# Antibody Fv variants against a Micromonospora CBM2 domain-containing protein

Target, a CBM2 domain-containing protein from an unclassified Micromonospora (possibly one domain of it): MAITPGTVAVAAAAPVAVAGGGCNELEIWGYGDGYGLTPGTTVTITVDVWQMSDLESESRTQTVAPDGTIAGHSFWTEDIIAFATAKATIRSGAGTVLAVSPEVSIGCPPW

Starting Fv (each chain numbered sequentially; heavy residues marked H:, light residues L:, target residues unprefixed): VH: QVQLVETGGGLVQPGGSLRLSCEASEITDSASVDTWVRQAPGKGLEWVSLIFDTGFIALSDSLKGRFTVSRDNSKNTMNLEMNSLRAGDTAVYYCARMTLQGSEVTEVWGQGTTVTVSS VL: AIQLTQSPSSLSASVGDRVTITCQATHDITKGRNWYQQKPGKAPKLLIYDKDKLHTGVPSRFSGSGFGTTFTFTISSLQPEDIATYFCHQYYYTRWIFGPGTKVEIK

Computed backbone of the complex, before any changes:
């Protein structure tokens, strides 16, 4: 008894997280995006923005969009030293890590 | 362990030009900033420039117009072009790399190259 | 422009003494405050970053602290190998600023 799913190639697209950001003298912003997630499930995206040893981290729990995506962000608004990174982590409702982005540099234009 | 080596120092007359190079032994995937710092004989440390892995460049205000800095990724080098040299530019020139990964900061320095501006 | 001063400009102490160096900044920027050691004829070496974090391999007798425009560097028990000049440092946006340095000697 073959059901229709048994004849369809399963797209084994693993979830992917990406991070990025920007910077000026007044703030550093980080963002994260998730792709290839199961629509309608609840996940949490955490965006970590490091300035040297210090962290600003913000988490958002959301239902995955119909296109399999989710987004998040985090900010620094004081004492900008222009050496910063961003990283995004996506977790299931049970806390299992589904995807982790590379830690990426945040570009800060000079004055 | 990444290692940095400065080259290009020497004796030059006032008004002359010199090009310093800082060669790194490894390419890094981590966020990094490369710097030039100089030290005149018997004096303290003076910041010259930063080059970020993102490509942004910052240069000390007092040296703009005479000095420029660039990176050659094919040779994994950072360069300092010095023009209109003055006696006050006499110093040991160091390069350094600061790397950030999560909360961890690491930093390495070259041994320095000496620039002497003298008649 | 942001400026740093250090006190004292030099000091002489005995092995085992507690040594403290103070840096004053013109601006209250709480991040990117570092301390460097430089021995004669050598490149500077990062000891303390971000006010109070030890760089890899730095002995625990070195420490940092501070608040507002003041940050301090302490050697809890001075050793003979600690003879050096110590520089405070501020990383602010895209700029580096060094203090004038403090020379530490053994009596």
């Amino acid at each position: 008894m073959a059901i229709t799913p048994g004849t369809v190639a399963v797209a084994a697209a693993a979830p992917v997280a990406v991070a990025g950001g920007g910077c000026n003298e007044l703030e550093i912003w980080g963002y994260g995006d998730g792709y290839g997630l199961t629509p309608g499930t609840t996940v949490t995206i955490t965006v970590d923005v490091w300035q040297m040893s210090d962290l600003e981290s913000e988490s958002r729990t959301q239902t995955v969009a119909p296109d399999g995506t989710i987004a998040g962000h985090s900010f620094w608004t004081e004492d900008i030293i222009a050496f910063a990174t961003a990283k995004a982590t996506i977790r299931s409702g049970a806390g299992t890590v589904l995807a982790v982005s590379p830690e990426v540099s945040i570009g800060c234009p000079p004055w | 362990q990444v290692q940095l080596v400065e080259t290009g120092g020497g004796l030059v007359q006032p008004g002359g030009s010199l090009r310093l190079s800082c060669e790194a032994s490894e390419i890094t995937d981590s966020a990094s900033v490369d710097t030039w710092v100089r030290q005149a004989p018997g004096k303290g440390l003076e910041w010259v420039s930063l080059i970020f892995d993102t490509g942004f460049i910052a240069l000390s205000d007092s040296l703009k117009g005479r000095f420029t800095v660039s990176r050659d990724n094919s040779k994994n080098t950072m360069n300092l072009e010095m023009n209109s040299l003055r006696a006050g530019d006499t110093a040991v020139y160091y390069c350094a790399r600061m790397t950030l990964q999560g909360s961890e900061v690491t930093e390495v320095w070259g041994q320095g190259t000496t620039v002497t501006v003298s008649s | 422009a942001i400026q740093l001063t250090q006190s004292p400009s030099s000091l002489s102490a005995s092995v085992g003494d507690r040594v403290t160096i103070t840096c004053q900044a013109t601006h209250d920027i709480t991040k990117g405050r570092n301390w460097y050691q430089q021995k004669p004829g050598k490149a500077p070496k990062l000891l303390i970053y971000d006010k109070d974090k030890l760089h890899t391999g730095v002995p625990s007798r070195f420490s940092g602290s501070g608040f507002g425009t003041t940050f301090t560097f302490t050697i809890s028990s001075l050793q003979p190998e600690d003879i050096a000049t110590y520089f405070c440092h501020q990383y602010y946006y895209t700029r580096w600023i060094f203090g004038p340095g403090t020379k530490v000697e053994i009596k």

All structures and binding effects described here were computed, and none were measured.

## CDR-H3 and the light-chain loops

Variant 1 combined H:L100R/H:S103R/L:Y93S, and the predicted result was a large loss of binding relative to the starting design. In CDR-H3, H:L100 had rested against M52, F83, A84 and T85, and H:S103 against W50 and S53. In CDR-L3, L:Y93 had covered a broad patch comprising N24, E25, I80, A82 and C108 through W111, with a hydrogen bond to the P109 backbone.

The variant could not be placed reliably on the target, so its new contacts were unknown. Putting a charge on a largely nonpolar patch and removing a well-engaged aromatic ring were both plausible costs, but their effects could not be separated. The starting sequence remained the working design.

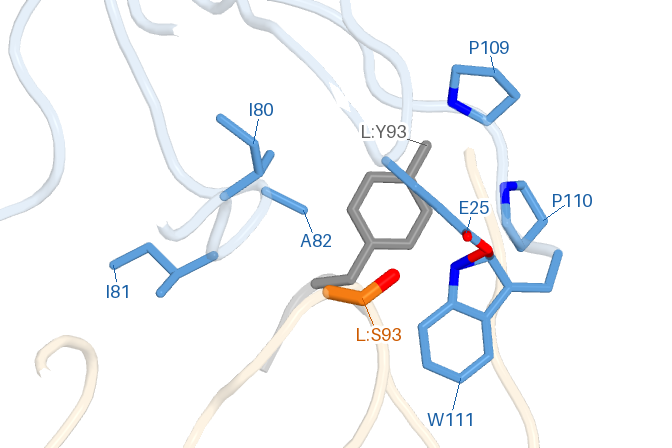
L:Y93S overlaid on the earlier design's pose near E25, I80, A82 and P109 to W111, with the old side chain gray, the new one orange and target residues blue. These views use one predicted model apiece and draw its polar contacts as dashes; some don't hold up in repeat predictions, and the text doesn't count them.

After L:D50Y, variant 2, the predicted affinity was far lower. This CDR-L2 aspartate had contacted M52 and S53 and formed hydrogen bonds with both the backbone and the side chain of S53, although it also lay near the like-charged D54. No dependable model of the tyrosine complex emerged. Any relief from charge repulsion was probably outweighed by giving up a short polar group suited to S53, and the aspartate was kept.

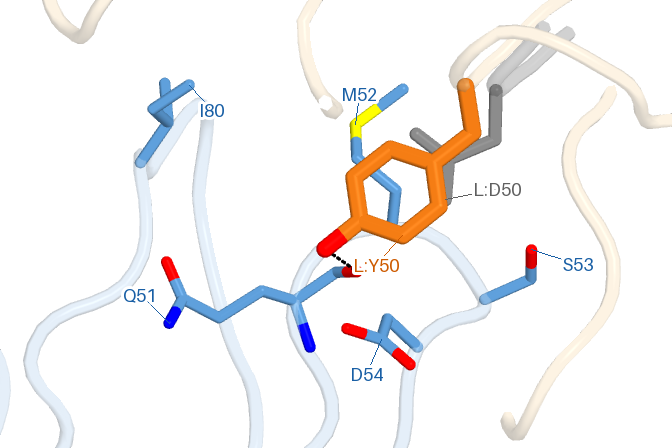
L:D50Y beside target Q51, M52, S53 and D54.

## CDR-H1 at S105

Summary for variant 3, H:A31M: a large predicted setback. The alanine in CDR-H1 had sat against S105, whereas the methionine variant had no well-defined binding mode. A long, flexible side chain may have been hard to accommodate so close to the target surface. The replacement was dropped.

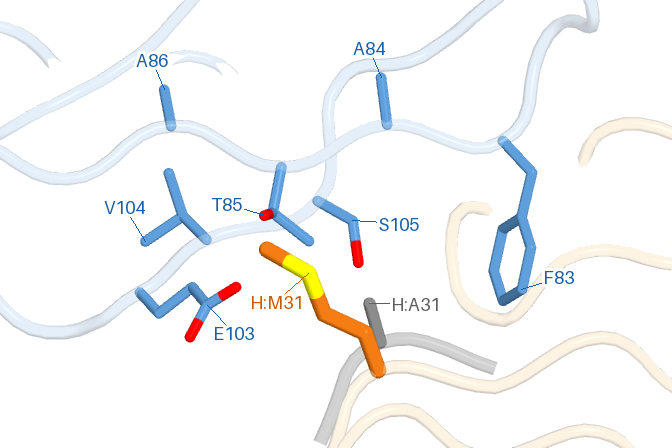
H:A31M superimposed on the earlier pose, with target F83, T85, E103 and S105.

## The M52 and F83 patch and its surroundings

With H:V105I/L:D28E/L:Y49R, variant 4, the computed result was a severe loss of binding. Both H:V105 in CDR-H3 and the framework residue L:Y49 had leaned on M52, while L:D28 in CDR-L1 had only grazed D79. The variant's placement was too uncertain to show what replaced those contacts.

Exchanging an aromatic ring for a charged group beside methionine was the sharpest chemical change, although either of the conservative replacements could also have caused crowding. None was carried forward.

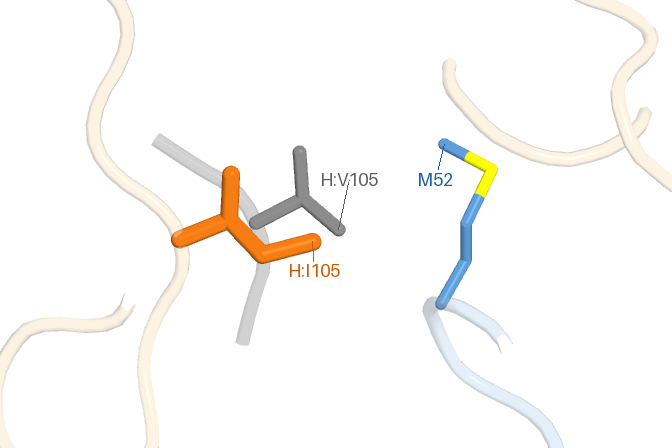
H:V105I next to target M52, laid over the earlier pose.

After L:Y91R, variant 5, the modelled affinity fell steeply. The CDR-L3 tyrosine had lain against I81 and F83, hydrophobic side chains well matched to an aromatic ring. The arginine variant gave no trustworthy complex, possibly because these neighbours offered nothing to compensate for burying a positive charge. The working design kept L:Y91.

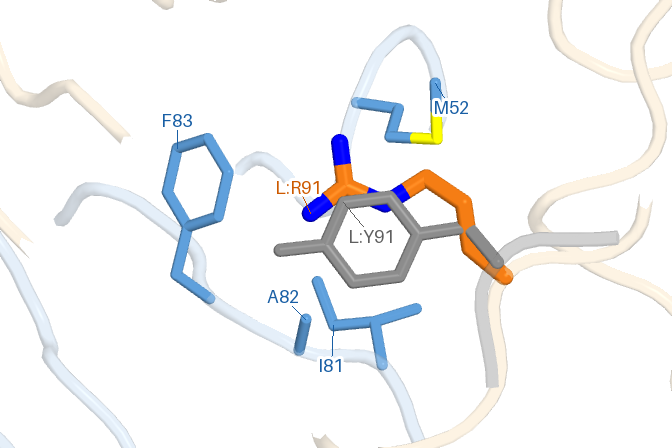
L:Y91R among target M52, I81, A82 and F83.

Variant 6, H:G102L/L:G32Q/L:T94P, amounted to a major predicted setback. H:G102 in CDR-H3 had hydrogen-bonded to E103 through its backbone, L:G32 in CDR-L1 had brushed M52 and I81, and L:T94 in CDR-L3 had met P110. The new contacts could not be established.

Larger residues at the glycine positions would demand space and restrict the backbone, and proline would constrain CDR-L3. Any of these could have distorted a loop, and the set was discarded.

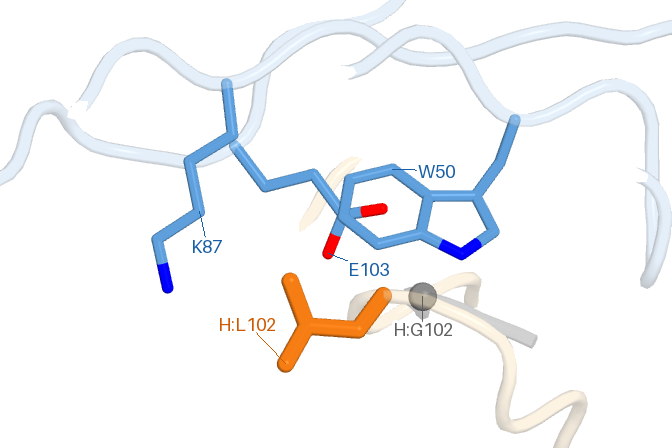
H:G102L with target W50, K87 and E103.

After L:D50K, variant 7, the expected affinity was much lower. Lysine could in principle have paired with D54, but it could not accept hydrogen bonds from S53 as aspartate could, and the variant found no convincing position on the target. Together with L:D50Y, this suggested that the fit to S53 mattered more than the unfavourable charge nearby. L:D50 stayed.

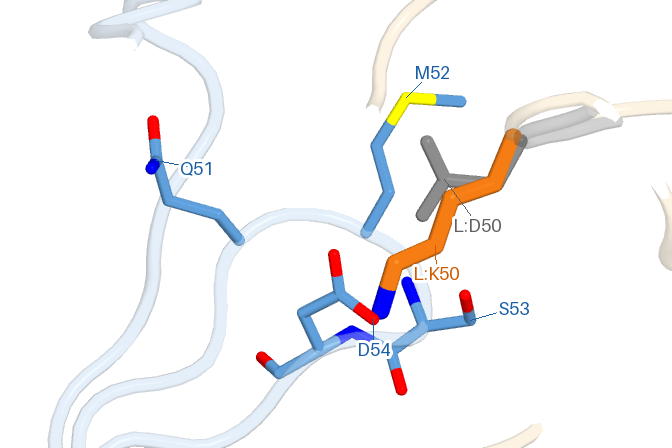
L:D50K overlaid on the earlier pose alongside target Q51 to D54.

Summary for variant 8, H:M98N: a large computed setback. The CDR-H3 methionine had pressed against the ring of F83, and with asparagine the bound arrangement was unresolved. A shorter, polar amide would probably cover that ring poorly and be costly to remove from water. The working design was still the starting sequence.

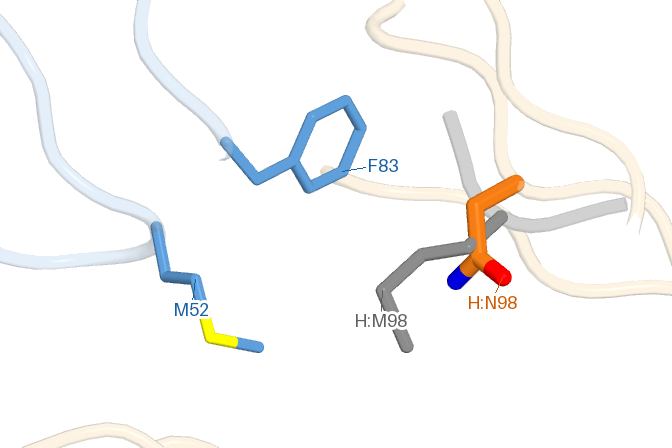
H:M98N near target M52 and F83, superimposed on the earlier pose.

When the binder took on H:S103W/L:Y93V/L:R95H in variant 9, the predicted result was a heavy loss of binding. H:S103 had adjoined W50 and S53, L:R95 in CDR-L3 had contacted W111, and L:Y93 had spanned its broad patch around P109. No reliable geometry was obtained for the replacements.

Valine lacked the reach and hydroxyl group of tyrosine, and tryptophan added considerable bulk to CDR-H3. As in variant 1, H:S103 and L:Y93 changed together, so neither could be blamed alone. The set was not retained.

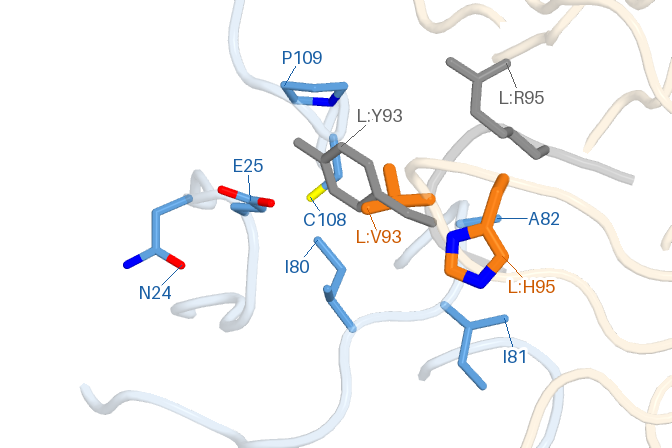
L:Y93V/L:R95H with target N24, E25, I80 to A82, C108 and P109.

## Heavy-chain loops at W50 and E103

After H:A31P/H:Q101H/H:G102S, variant 10, the predicted affinity was higher. Where alanine had met only S105, H:P31 reached F83, T85, E103, V104 and S105. H:S102 preserved the backbone hydrogen bond to E103, added another through its side chain and contacted W50. H:H101, like the glutamine before it, only skimmed E103. Elsewhere, H:L100 lost A84, L:K31 lost W76, and L:D50 was no longer close to D54.

Compact proline and serine apparently added contact where the longer methionine and leucine may not have fitted, although no single replacement could be credited. This variant became the working design.

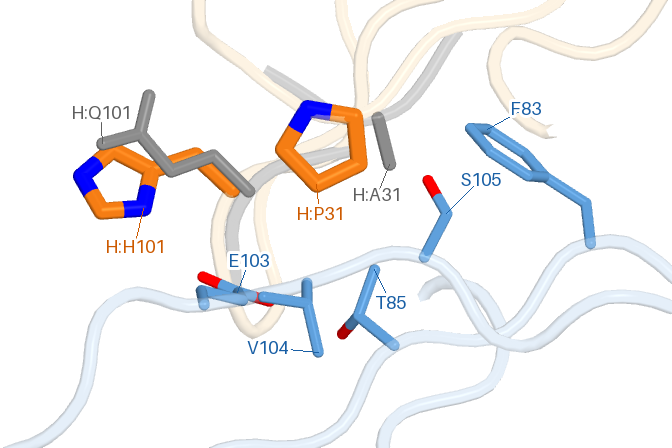
H:A31P/H:Q101H beside target F83, T85 and E103 to S105.

Summary for variant 11, H:S103G: a predicted improvement. In the working design this CDR-H3 serine had rested on W50, while glycine made only glancing contact with W50, M52 and S53. H:L100 recovered A84 and L:Y91 regained contact with F83, although L:D50 again approached D54.

Since glycine itself offered so little surface, the benefit was probably indirect, with less bulk or a freer backbone letting nearby hydrophobic residues settle. That reading also fitted the losses in the variants carrying arginine or tryptophan here. H:S103G joined the working design.

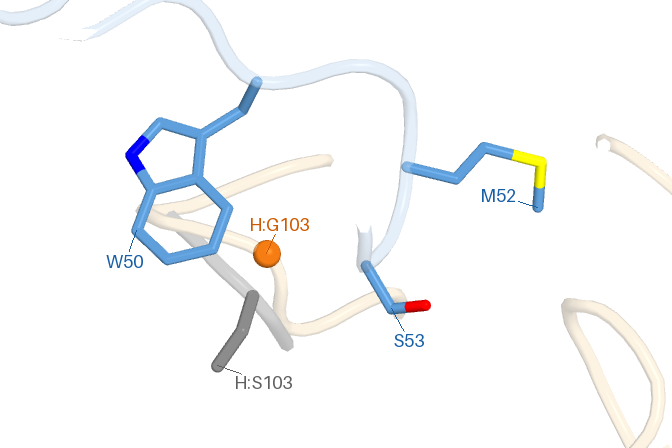
H:S103G near target W50, M52 and S53.

## CDR-L1 and CDR-H2

With L:T30K, variant 12, the modelled result was essentially no change in binding. The CDR-L1 threonine had hydrogen-bonded to D79, whereas lysine hardly reached it and formed no salt bridge. H:M98 gained M52, and H:P31 recovered an F83 contact that had lapsed in the working design. L:Y93 lost A82 and a backbone-to-backbone hydrogen bond with I80.

The gains and losses may have cancelled, and an opposite charge near D79 brought no evident advantage. The working design kept L:T30.

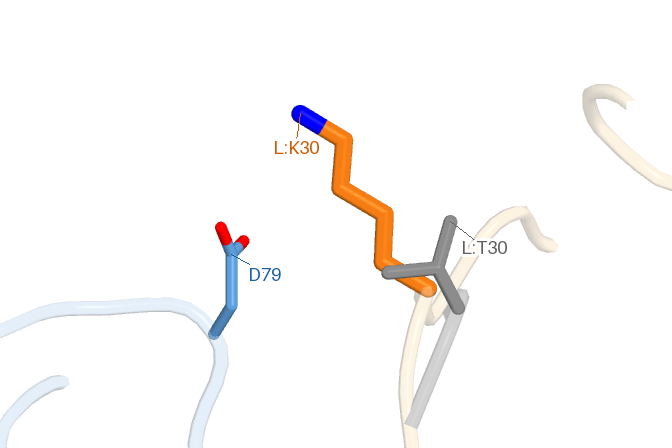
L:T30K next to target D79.

After L:R33L, variant 13, the computed affinity was lower. Neither residue at this CDR-L1 position made a persistent contact with the target. However, in CDR-H2, H:T54 lost S105 and G107, and H:F56 lost G107. Gains appeared between H:P31 and F83, L:Y92 and I81, and L:K31 and the Q51 backbone.

Direct contacts did not explain the result, though the arginine may have supported the arrangement of the binding loops. It was retained.

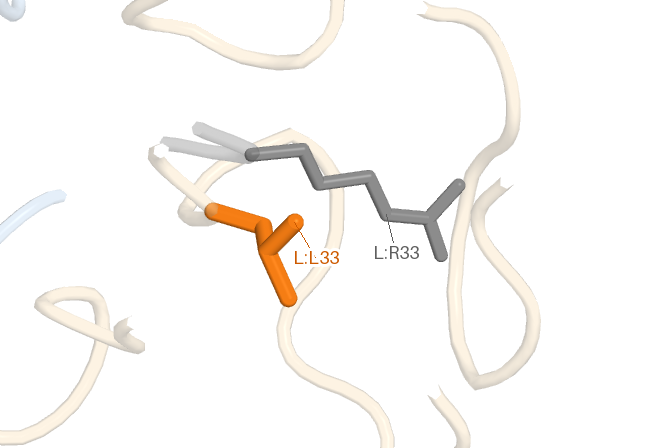
L:R33L, with no target residue near enough to be drawn.

Variant 14, H:D53N, was a predicted setback. Both aspartate and asparagine at this CDR-H2 position hydrogen-bonded to S105, but the neighbouring H:T54 lost S105 and G107, and H:P31 lost E103. A new backbone hydrogen bond from H:S102 to W50 and a contact between L:T94 and P109 did not make up the difference.

The carboxylate may have been the better hydrogen-bond acceptor, or may have held the loop closer to the target. H:D53 stayed in the working design.

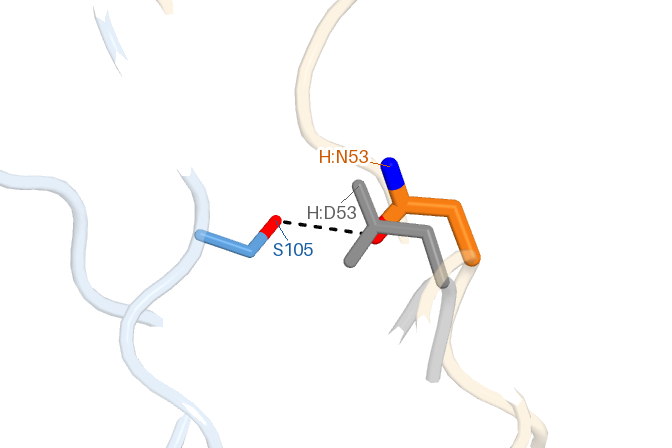
H:D53N beside target S105.

## Aromatic side chains around M52, F83 and P109

When the binder took on L:N34F/L:K53Y/L:Y93L in variant 15, the expected result was a loss of binding. L:F34 in CDR-L1 remained at the fringe of M52, and L:Y53 in CDR-L2 contacted S53 as lysine had. L:L93 only brushed I80, I81, A82 and W111, giving up the tyrosine's broad coverage and its hydrogen bonds to the I80 and P109 backbones.

L:T30 also lost its bond to D79, and L:K31 its close contact with Q51 and D54, while the gains included a salt bridge from L:K51 to D54. The contacts pointed most strongly to L:Y93L, although it was never tested alone. The set was dropped.

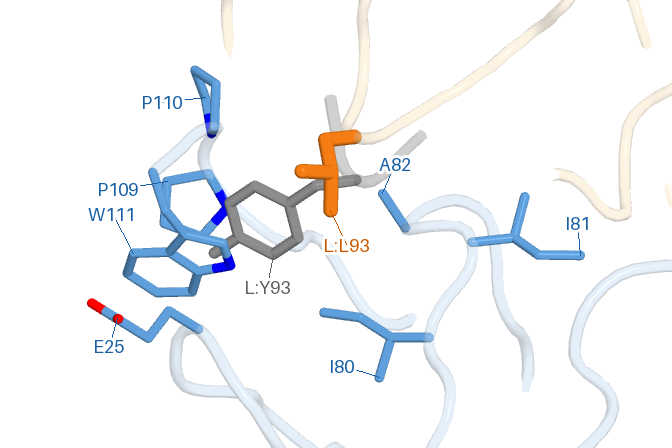
L:Y93L among target E25, I80 to A82 and P109 to W111.

After H:M98W, variant 16, the predicted affinity was about the same. Tryptophan preserved the methionine's contact with F83 and added M52, while L:Y93 lost A82. Set against H:M98N, this suggested that the position needed a sizeable nonpolar side chain but gained little from extra bulk. The methionine was kept.

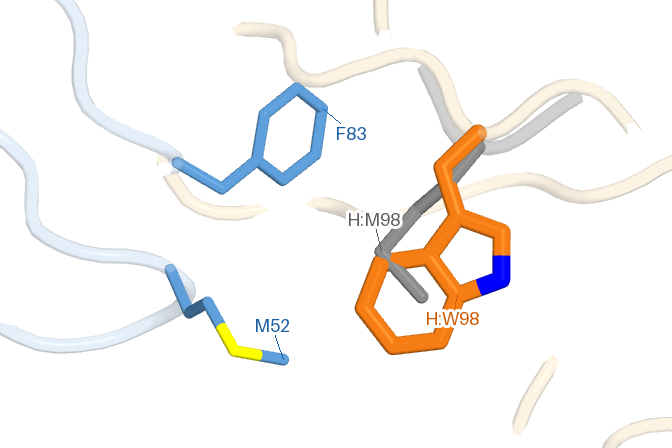
H:M98W with target M52 and F83.

## The whole interface

The best design was variant 11, which carried H:A31P/H:Q101H/H:G102S/H:S103G and was predicted to bind far better than the starting Fv.

Final sequence: VH: QVQLVETGGGLVQPGGSLRLSCEASEITDSPSVDTWVRQAPGKGLEWVSLIFDTGFIALSDSLKGRFTVSRDNSKNTMNLEMNSLRAGDTAVYYCARMTLHSGEVTEVWGQGTTVTVSS VL: AIQLTQSPSSLSASVGDRVTITCQATHDITKGRNWYQQKPGKAPKLLIYDKDKLHTGVPSRFSGSGFGTTFTFTISSLQPEDIATYFCHQYYYTRWIFGPGTKVEIK

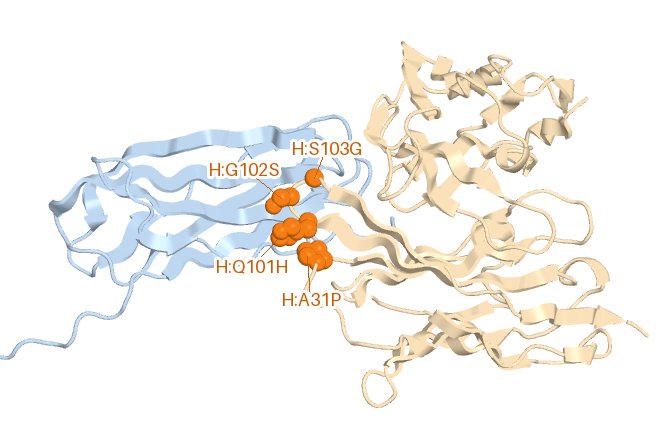
The final complex, with the target pale blue, the binder pale orange and the side chains that differ from the start shown as orange spheres.

The predictions favoured nonpolar or aromatic coverage of M52, I81 and F83, supplied by H:V33, H:M98, H:L100, H:V105, L:Y49 and L:Y91, with tryptophan tolerated in place of H:M98. Around C108 to P110, the rings of L:Y93 and H:F56 carried much of the contact. Along W50 and E103 to S105, the preferred combination was compact: H:P31, H:S102 and H:G103. Aspartate was favoured opposite the target serines, L:D50 at S53 and H:D53 at S105, while L:K31 supplied a salt bridge to D54.

The predictions argued against charged or short polar replacements on the hydrophobic patch, and against long side chains in place of H:P31, H:S102 or H:G103. They also disfavoured replacing L:D50, H:D53, L:Y93 or even L:R33, which had no steady target contact. Several of these inferences, including those for L:Y93, L:Y49, H:L100 and H:S102, rested only on combined replacements and were therefore less certain.